The target is ureidoglycolate hydrolase from the Rhizobium/Agrobacterium group. Its site, made mostly of loops, was modelled in complex with a 120-residue nanobody.

Target sequence: MISIVPQPLTQETFAPYGLVSGLTEVGSLLIEDAFGATEDAQKPVLQVVKIASPQQIVVIKQLEAHPFSAQTFLPLDMAPSLIVVCDWNGTEGPDVATLKAFVARPDQIITYHRGVLHHKITPLAALATFAMAMRQTGRGGDTVIYELGEPVGVDPSV

Starting nanobody: QLQLVESGGGLVQAGGSLRLSCTASGRPHTMGWFRQGPGKEREFVARINGGTDRTYYADSVKGRFTISRDNAKNTLYLQMNSLKSEDTAVYYCAASDGAFGAPAQYYDSWGKGTRVTVSS

Predicted starting complex, target first:
């Protein structure tokens, strides 16, 4: 099994894939690009999910992409998370050699650019709650799944 | 939508070279080239990812074609060397403001095409 080591999530390193936002001071935050979408993806969606994650080693078996909208995740209970992204290959699927992993701090908000291949939100805590915001077409196909031929391991403790 | 205008197509003998250009009205994240030969489906040729500048090529053109971009001029290029009769097609510039190498259906903007004819 191929294994990769995560790096800290920063805007500089994440820029090809999206935006990293957060508040460290008293004030407010405006994420202007959180809802980038095609013309036919006009249905706004705000979803709240609670996720159990007992794993210490995260095994990446599939990636997803959202062809019609950017997607934003907001941690609601200050859990750190694992972020995994990948470039598309020259046909239709992930270029697995380009997989990158990041550890998001509990106060970091992530916005994926439309179409970025990524792993589902994965808390680095046993239980965590996230808000997710995006737009959808209403006709299906808003999430496309790609199985990896070989699983990829990520150990966030190293 | 972006406006994309191709140029540089023409008639060339096999083994020859052509350089295609595509001028964009803005700066999309992903740009690429597709082609459609006589009686064939549109097929991927090459693309460049705006975020990482990685390039990807169809197997049929690897080693012969080179994609590049001049961001100051908003222009995408395709240098085509060692041309073969099989390369005869209408070549389309395509762009997306998303992070794609994905199927043609995810490209938001398309040029009208420029014809390349390779004679033997």
């Amino acid at each position: 099994m191929i294994s990769i080591v995560p790096q800290p999530l920063t805007q500089e390193t994440f820029a090809p894939y999206g935006l990293v936002s957060g508040l460290t001071e008293v004030g407010s935050l405006l994420i202007e690009d959180a809802f980038g979408a095609t013309e036919d993806a006009q249905k706004p969606v705000l979803q709240v999910v609670k996720i159990a994650s007992p794993q210490q080693i995260v095994v990446i078996k599939q990636l997803e992409a959202h062809p019609f909208s950017a997607q934003t995740f907001l941690p609601l209970d200050m859990a750190p998370s694992l972020i995994v992204v990948c470039d598309w290959n020259g046909t239709e699927g992930p270029d697995v050699a380009t997989l990158k992993a990041f550890v998001a701090r509990p106060d970091q908000i992530i916005t994926y650019h439309r179409g970025v291949l990524h792993h589902k939100i994965t808390p680095l805590a046993a239980l965590a709650t996230f808000a997710m915001a995006m737009r959808q077409t209403g006709r299906g196909g808003d999430t496309v799944i790609y199985e990896l031929g070989e699983p990829v391991g990520v150990d966030p403790s190293v | 939508q972006l406006q994309l205008v191709e140029s540089g197509g023409g008639l060339v003998q096999a083994g020859g070279s052509l350089r295609l250009s595509c001028t964009a009205s803005g700066r999309p994240h992903t740009m690429g080239w597709f082609r459609q030969g006589p009686g064939k489906e549109r097929e991927f040729v090459a693309r460049i990812n705006g975020g990482t500048d990685r390039t990807y090529y169809a197997d049929s053109v690897k080693g012969r074609f080179t994609i590049s971009r001049d961001n100051a001029k908003n222009t995408l290029y395709l240098q085509m060397n060692s041309l073969k009769s099989e390369d005869t097609a209408v070549y389309y510039c395509a762009a997306s403001d998303g992070a794609f190498g994905a199927p043609a259906q995810y490209y938001d903007s398309w040029g009208k095409g420029t014809r390349v004819t390779v004679s033997s």

Initially, binder R47 and Y56 met the target loop around W88, while binder S96, D97, A99 and D108 gathered around target R114. Numbering runs sequentially along each chain, without an antibody scheme. The structures and binding effects here, however plausible, were computed rather than measured. Each design was compared with the baseline, the best design up to that point.

The first edit, Y56T, replaced a tyrosine that lay against target W88, N89, G90 and D95, hydrogen-bonding to D95 and the W88 backbone. It rendered the binder far less potent in prediction. No reliable pose emerged, probably because threonine was too short to span that loop.

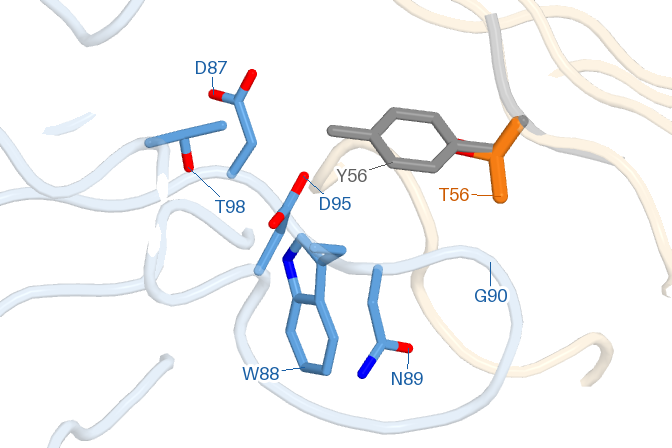
Y56T laid onto the earlier pose near target W88 and D95, with the old side chain gray, the new one orange and target residues blue. Throughout, dashed lines are the polar contacts of just the one model drawn; the text counts only contacts that most of the models share.

G98I added a branched side chain where glycine had grazed target R114. Under this edit, the predicted interface became much weaker. The binder could not be placed with confidence, suggesting that its loop needed glycine's small size or flexibility.

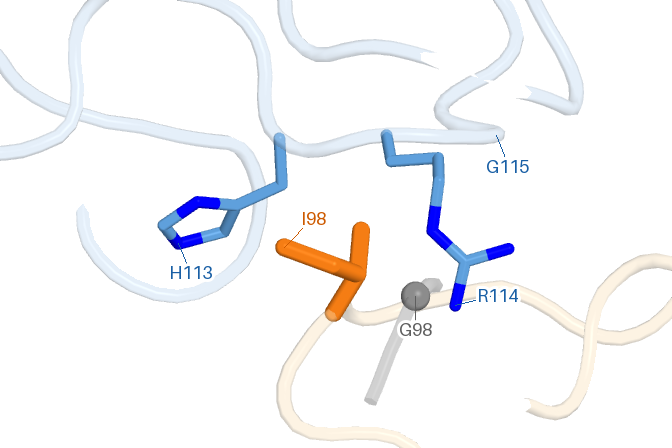
G98I beside target H113, R114 and G115.

A99L enlarged an alanine that touched target V116 and made backbone hydrogen bonds to W88 and R114. As a result, predicted affinity was neither gained nor lost. Leucine kept the same contacts, plausibly because backbone bonds depend little on the side chain. The baseline retained alanine.

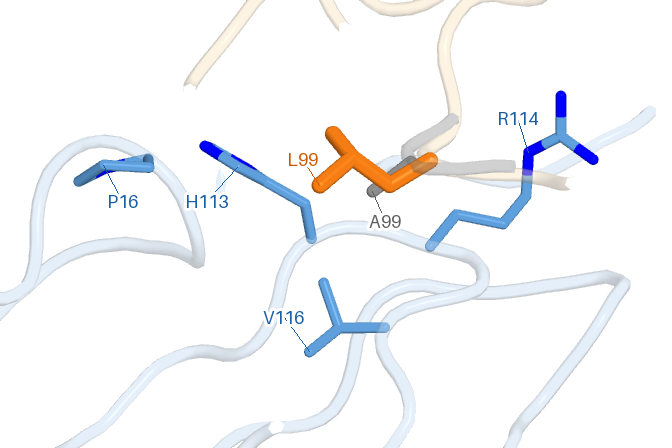
A99L near target P16, R114 and V116.

G101A put a methyl group on a glycine that brushed target W88, N89 and T91. Introducing it sharply decreased predicted affinity. No convincing pose remained; perhaps even a methyl crowded the target or disfavored the binder's loop shape.

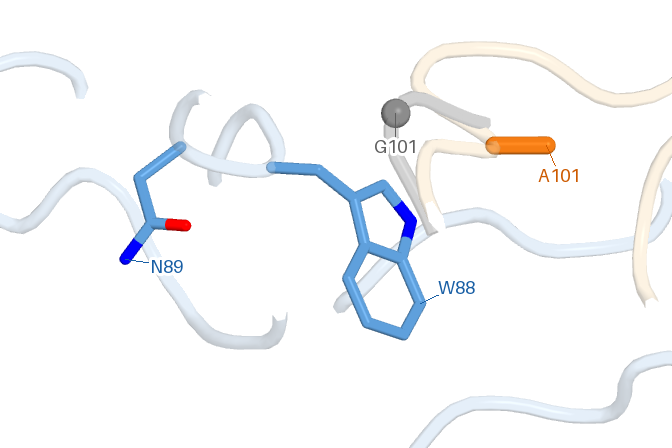
G101A laid onto the earlier pose beside target W88 and N89.

A99V and Y106F together changed the alanine on target V116 and a tyrosine on target P67. The pair made the modelled binder neither more nor less potent and was set aside. Valine added contact with target H113 and phenylalanine stayed on P67, so the tyrosine hydroxyl seemed dispensable here.

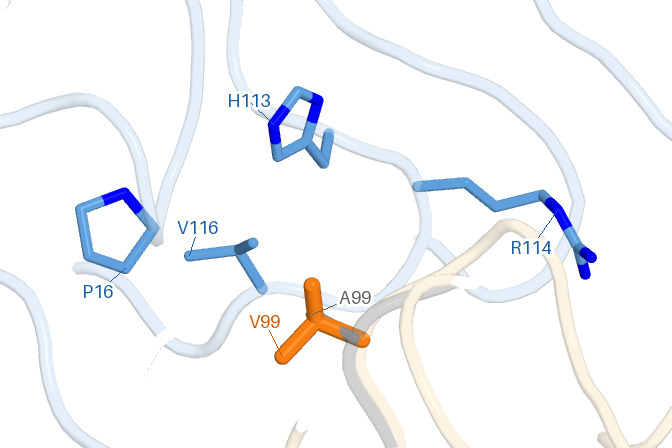
A99V near target H113, R114 and V116.

P28G and P103R replaced two prolines, the first without lasting target contact and the second resting on target E92. Under these edits, the predicted interface became stronger, and both entered the baseline. Binder G28 still made no steady contact, while R103 added a backbone hydrogen bond to E92. Arginine offers a backbone NH that proline lacks and a charge suited to glutamate, but either edit could have supplied the gain.

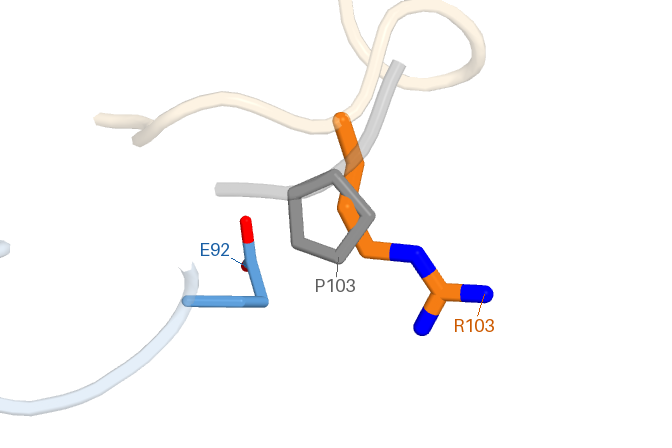
P103R beside target E92.

Y56G removed the ring lying along target W88, N89, G90 and D95. Much of the predicted affinity was lost as a result. As with threonine, no dependable pose was found, which pointed to the tyrosine as an anchor.

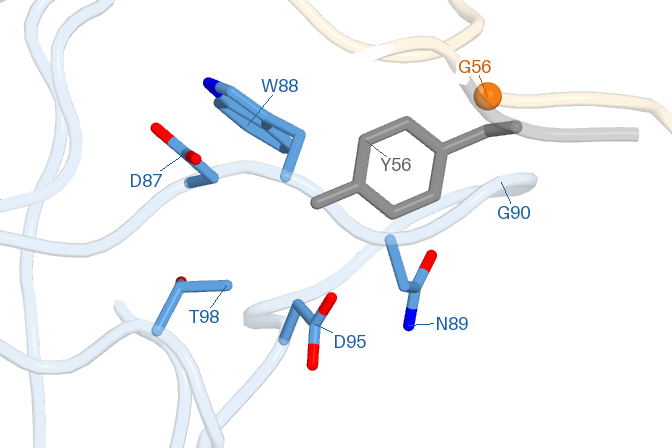
Y56G near target W88, N89, G90 and D95.

Y106L exchanged the ring on target P67 for an aliphatic side chain. Introducing it decreased computed affinity. Leucine still touched P67, but a flat aromatic face may have fitted the proline better.

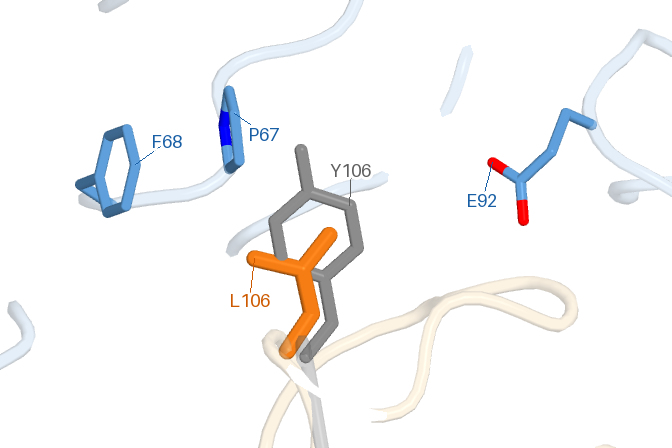
Y106L near target P67, F68 and E92.

G50L enlarged a glycine that skimmed target P16. It left the binder about equally potent in prediction and was not kept. Leucine found no consistent partner, so it probably lay outside the interface.

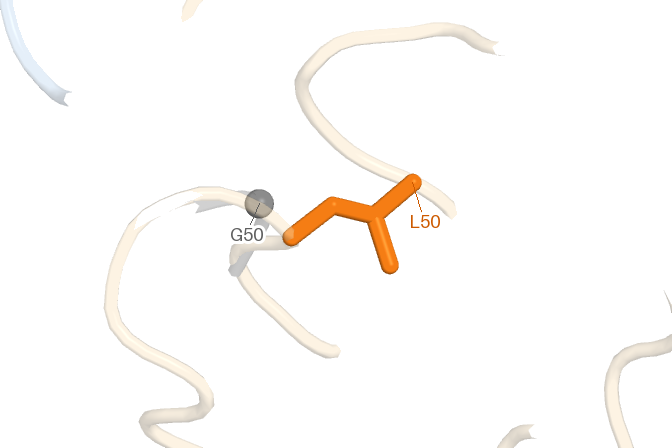
G50L, with no target residue close enough to draw.

R103P and Y106F altered the residues on target E92 and P67, respectively. Under this pair, the modelled interface became weaker. Binder F106 added contact with target W88 and a backbone bond to R114, and binder F44 reached target G90, but position 103 lost its backbone bond to E92. That loss may have outweighed the additions, though it was not tested alone.

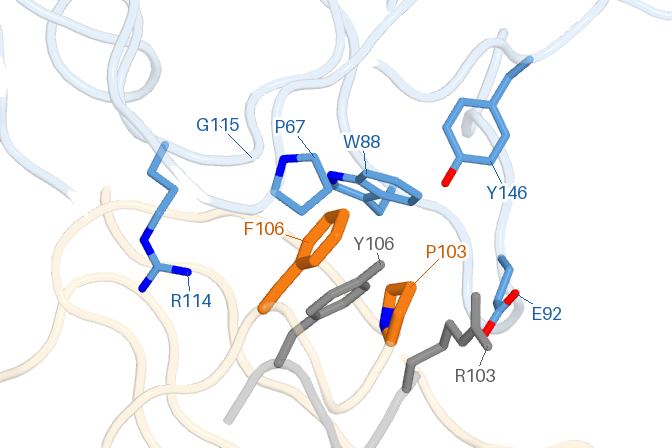
Y106F and R103P near target P67, W88, E92 and R114.

F100V shrank a phenylalanine that pressed against target P67, R114 and G115. As a result, predicted affinity was gained, and valine joined the baseline. It only grazed target W88, and binder Y56 and A99 lost their hydrogen bonds to that residue. However, binder F44, A99 and Y106 gained contacts with target G90, G115 and F68, respectively. Removing the ring perhaps let the rest of the binder settle more comfortably.

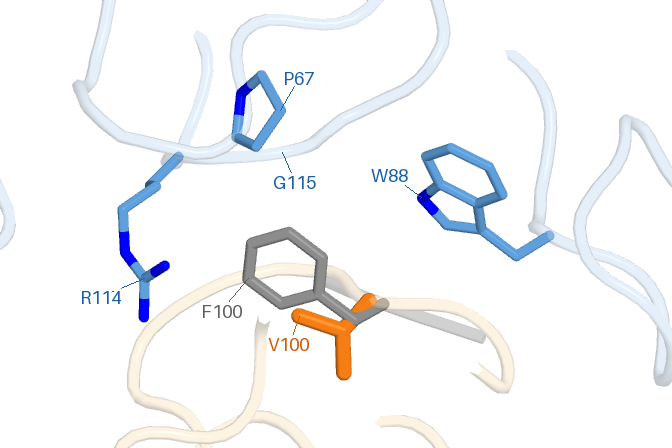
F100V among target P67, W88, R114 and G115.

G51R and R103P replaced a glycine lightly touching target P16 and the arginine that by now formed a salt bridge with target E92. Introducing them greatly decreased expected affinity. Binder R51 lay against target P16 and H113, but the salt bridge vanished, as did the backbone bonds from binder positions 102 and 103 to E92. A loosened hold on E92, crowding at position 51, or both could have been responsible.

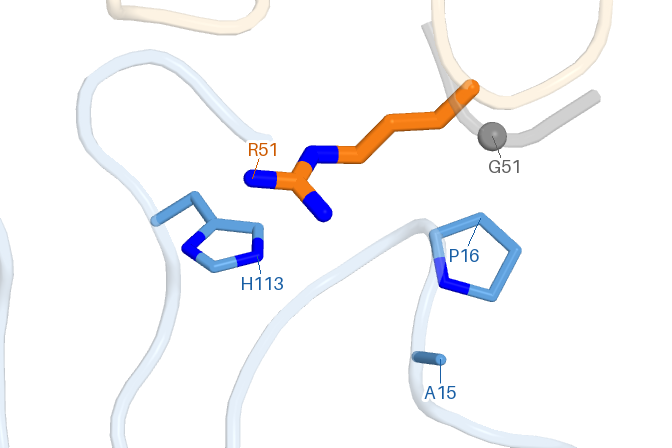
G51R beside target A15, P16 and H113.

V100F and R103P restored the starting residues where valine brushed target W88 and arginine paired with target E92. They rendered the modelled binder less potent. The ring's old contacts and the hydrogen bonds to W88 returned, while the polar links to E92 disappeared. This fitted the earlier preference for valine, with a possible further cost from proline.

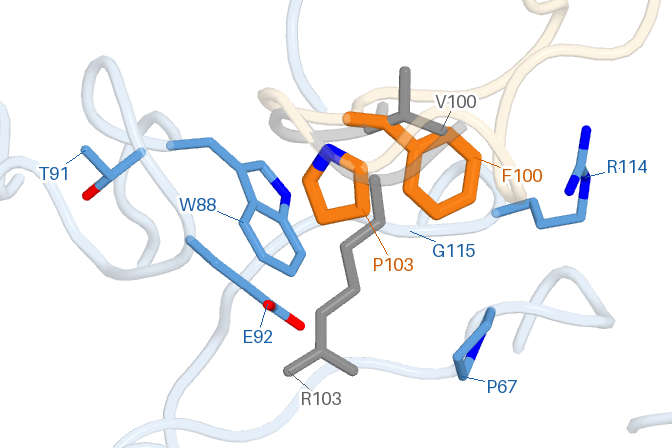
V100F and R103P near target P67, W88, E92 and R114.

D53G removed an aspartate that had no regular target partner. Under this edit, the predicted interface became neither stronger nor weaker, and the baseline stood. Glycine also lacked a partner, and the loss of binder F44's contact with target G90 apparently mattered little.

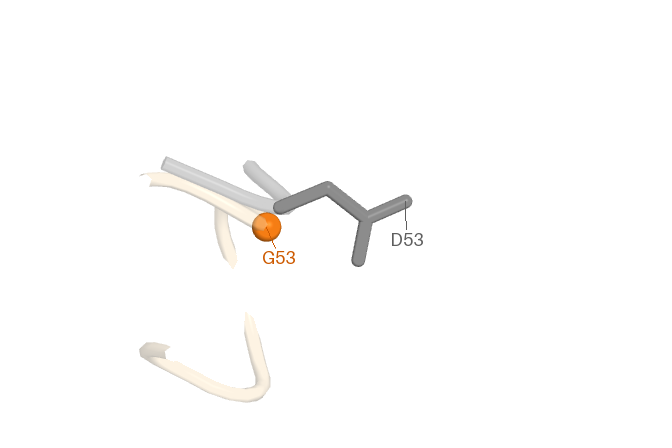
D53G, with no target residue near enough to show.

T55I changed a threonine that likewise made no sustained target contact. Predicted affinity was gained as a result, and the edit was carried forward. Isoleucine stayed off the target, but binder N49 gained a hydrogen bond to the target W88 backbone, and binder T52 met target Y17 and D87. Binder Y56 left target G90. The benefit was probably indirect, through a shift in the surrounding loop.

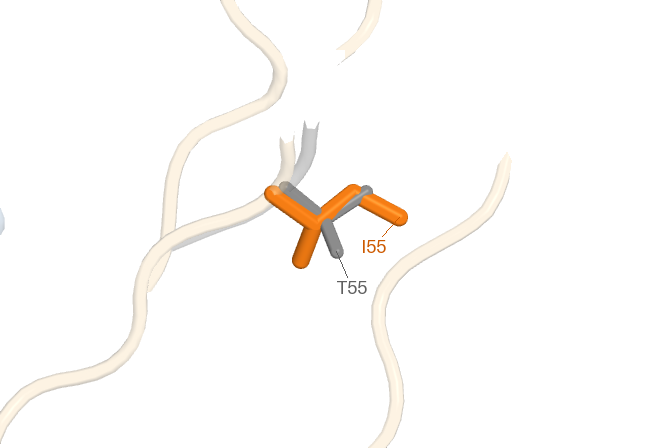
T55I, with no target residue within drawing range.

V100P and Y106M replaced the valine grazing target W88 and the tyrosine on target P67 and F68. Introducing both decreased predicted affinity. Proline still grazed W88, while methionine kept P67, gave up F68 and reached G115 and R114. Binder N49 and T52 lost their hydrogen bonds, although others formed elsewhere. A stiffer loop or the missing ring might explain the drop.

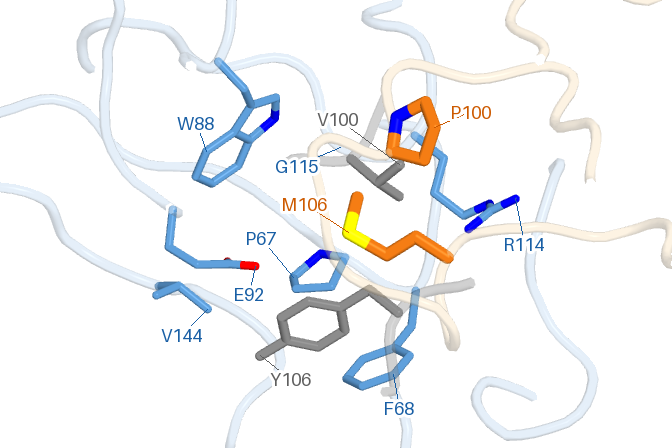
Y106M and V100P near target P67, F68, W88 and R114.

V100Y put a large aromatic residue where valine had only skirted target W88. It rendered the binder far less potent in prediction. Tyrosine hydrogen-bonded to target R114 and the P67 backbone, but binder F44, N49 and A99 lost contacts with target G90, W88 and G115, respectively. Like phenylalanine, it seemed to win local contacts at the expense of the wider fit.

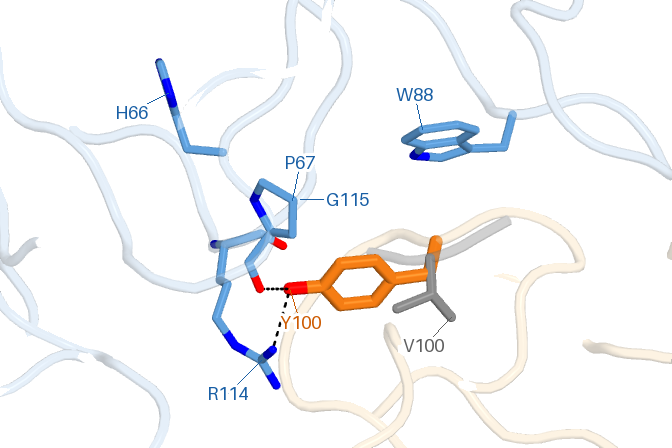
V100Y among target P67, W88, R114 and G115.

N49F and G101L enlarged the asparagine bonded to the target W88 backbone and the glycine brushing target W88 and E92. Under these edits, the computed interface became much weaker, with no trustworthy pose. Given the G101A result, leucine alone might have caused this, so the effect of N49F remained unclear.

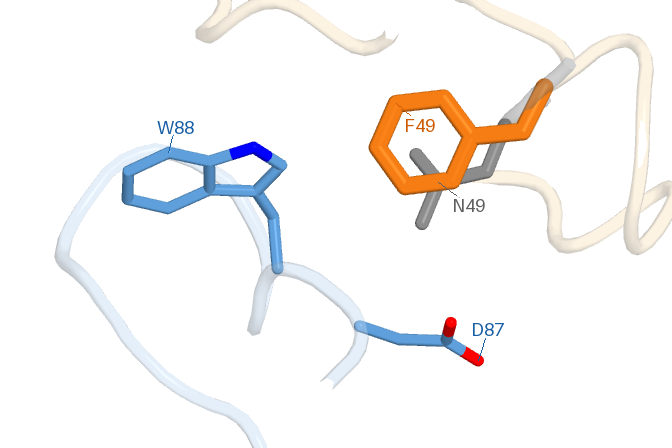
N49F beside target D87 and W88.

The best design overall carried P28G, T55I, F100V and P103R, and was predicted to bind far better than the start, with a confidently modelled interface.

Final nanobody: QLQLVESGGGLVQAGGSLRLSCTASGRGHTMGWFRQGPGKEREFVARINGGTDRIYYADSVKGRFTISRDNAKNTLYLQMNSLKSEDTAVYYCAASDGAVGARAQYYDSWGKGTRVTVSS

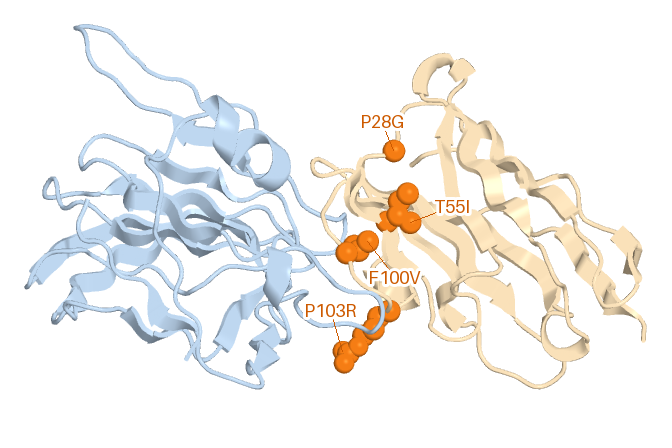
The whole final complex, with the target pale blue, the binder pale orange and side chains that differ from the start as orange spheres.

For this target, the predictions favor a binder that holds both the W88 loop and R114. On the loop side, that means tyrosine at binder position 56, polar R47 and N49 bonding to the target backbone, and binder T52 and R54 engaging target D87. Target R114 is suited by binder S96, acidic D97 and D108, and the backbone of position 99, where alanine, leucine and valine all appeared acceptable.

They also favor a compact valine at binder position 100, an aromatic ring at 106 against target P67, and isoleucine at 55 just outside the interface. Arginine at 103 appears to suit target E92, although it was never changed alone. The things to avoid are shrinking binder Y56, adding side chains at G98 or G101, placing an aromatic ring at 100 and, probably, returning proline to 103.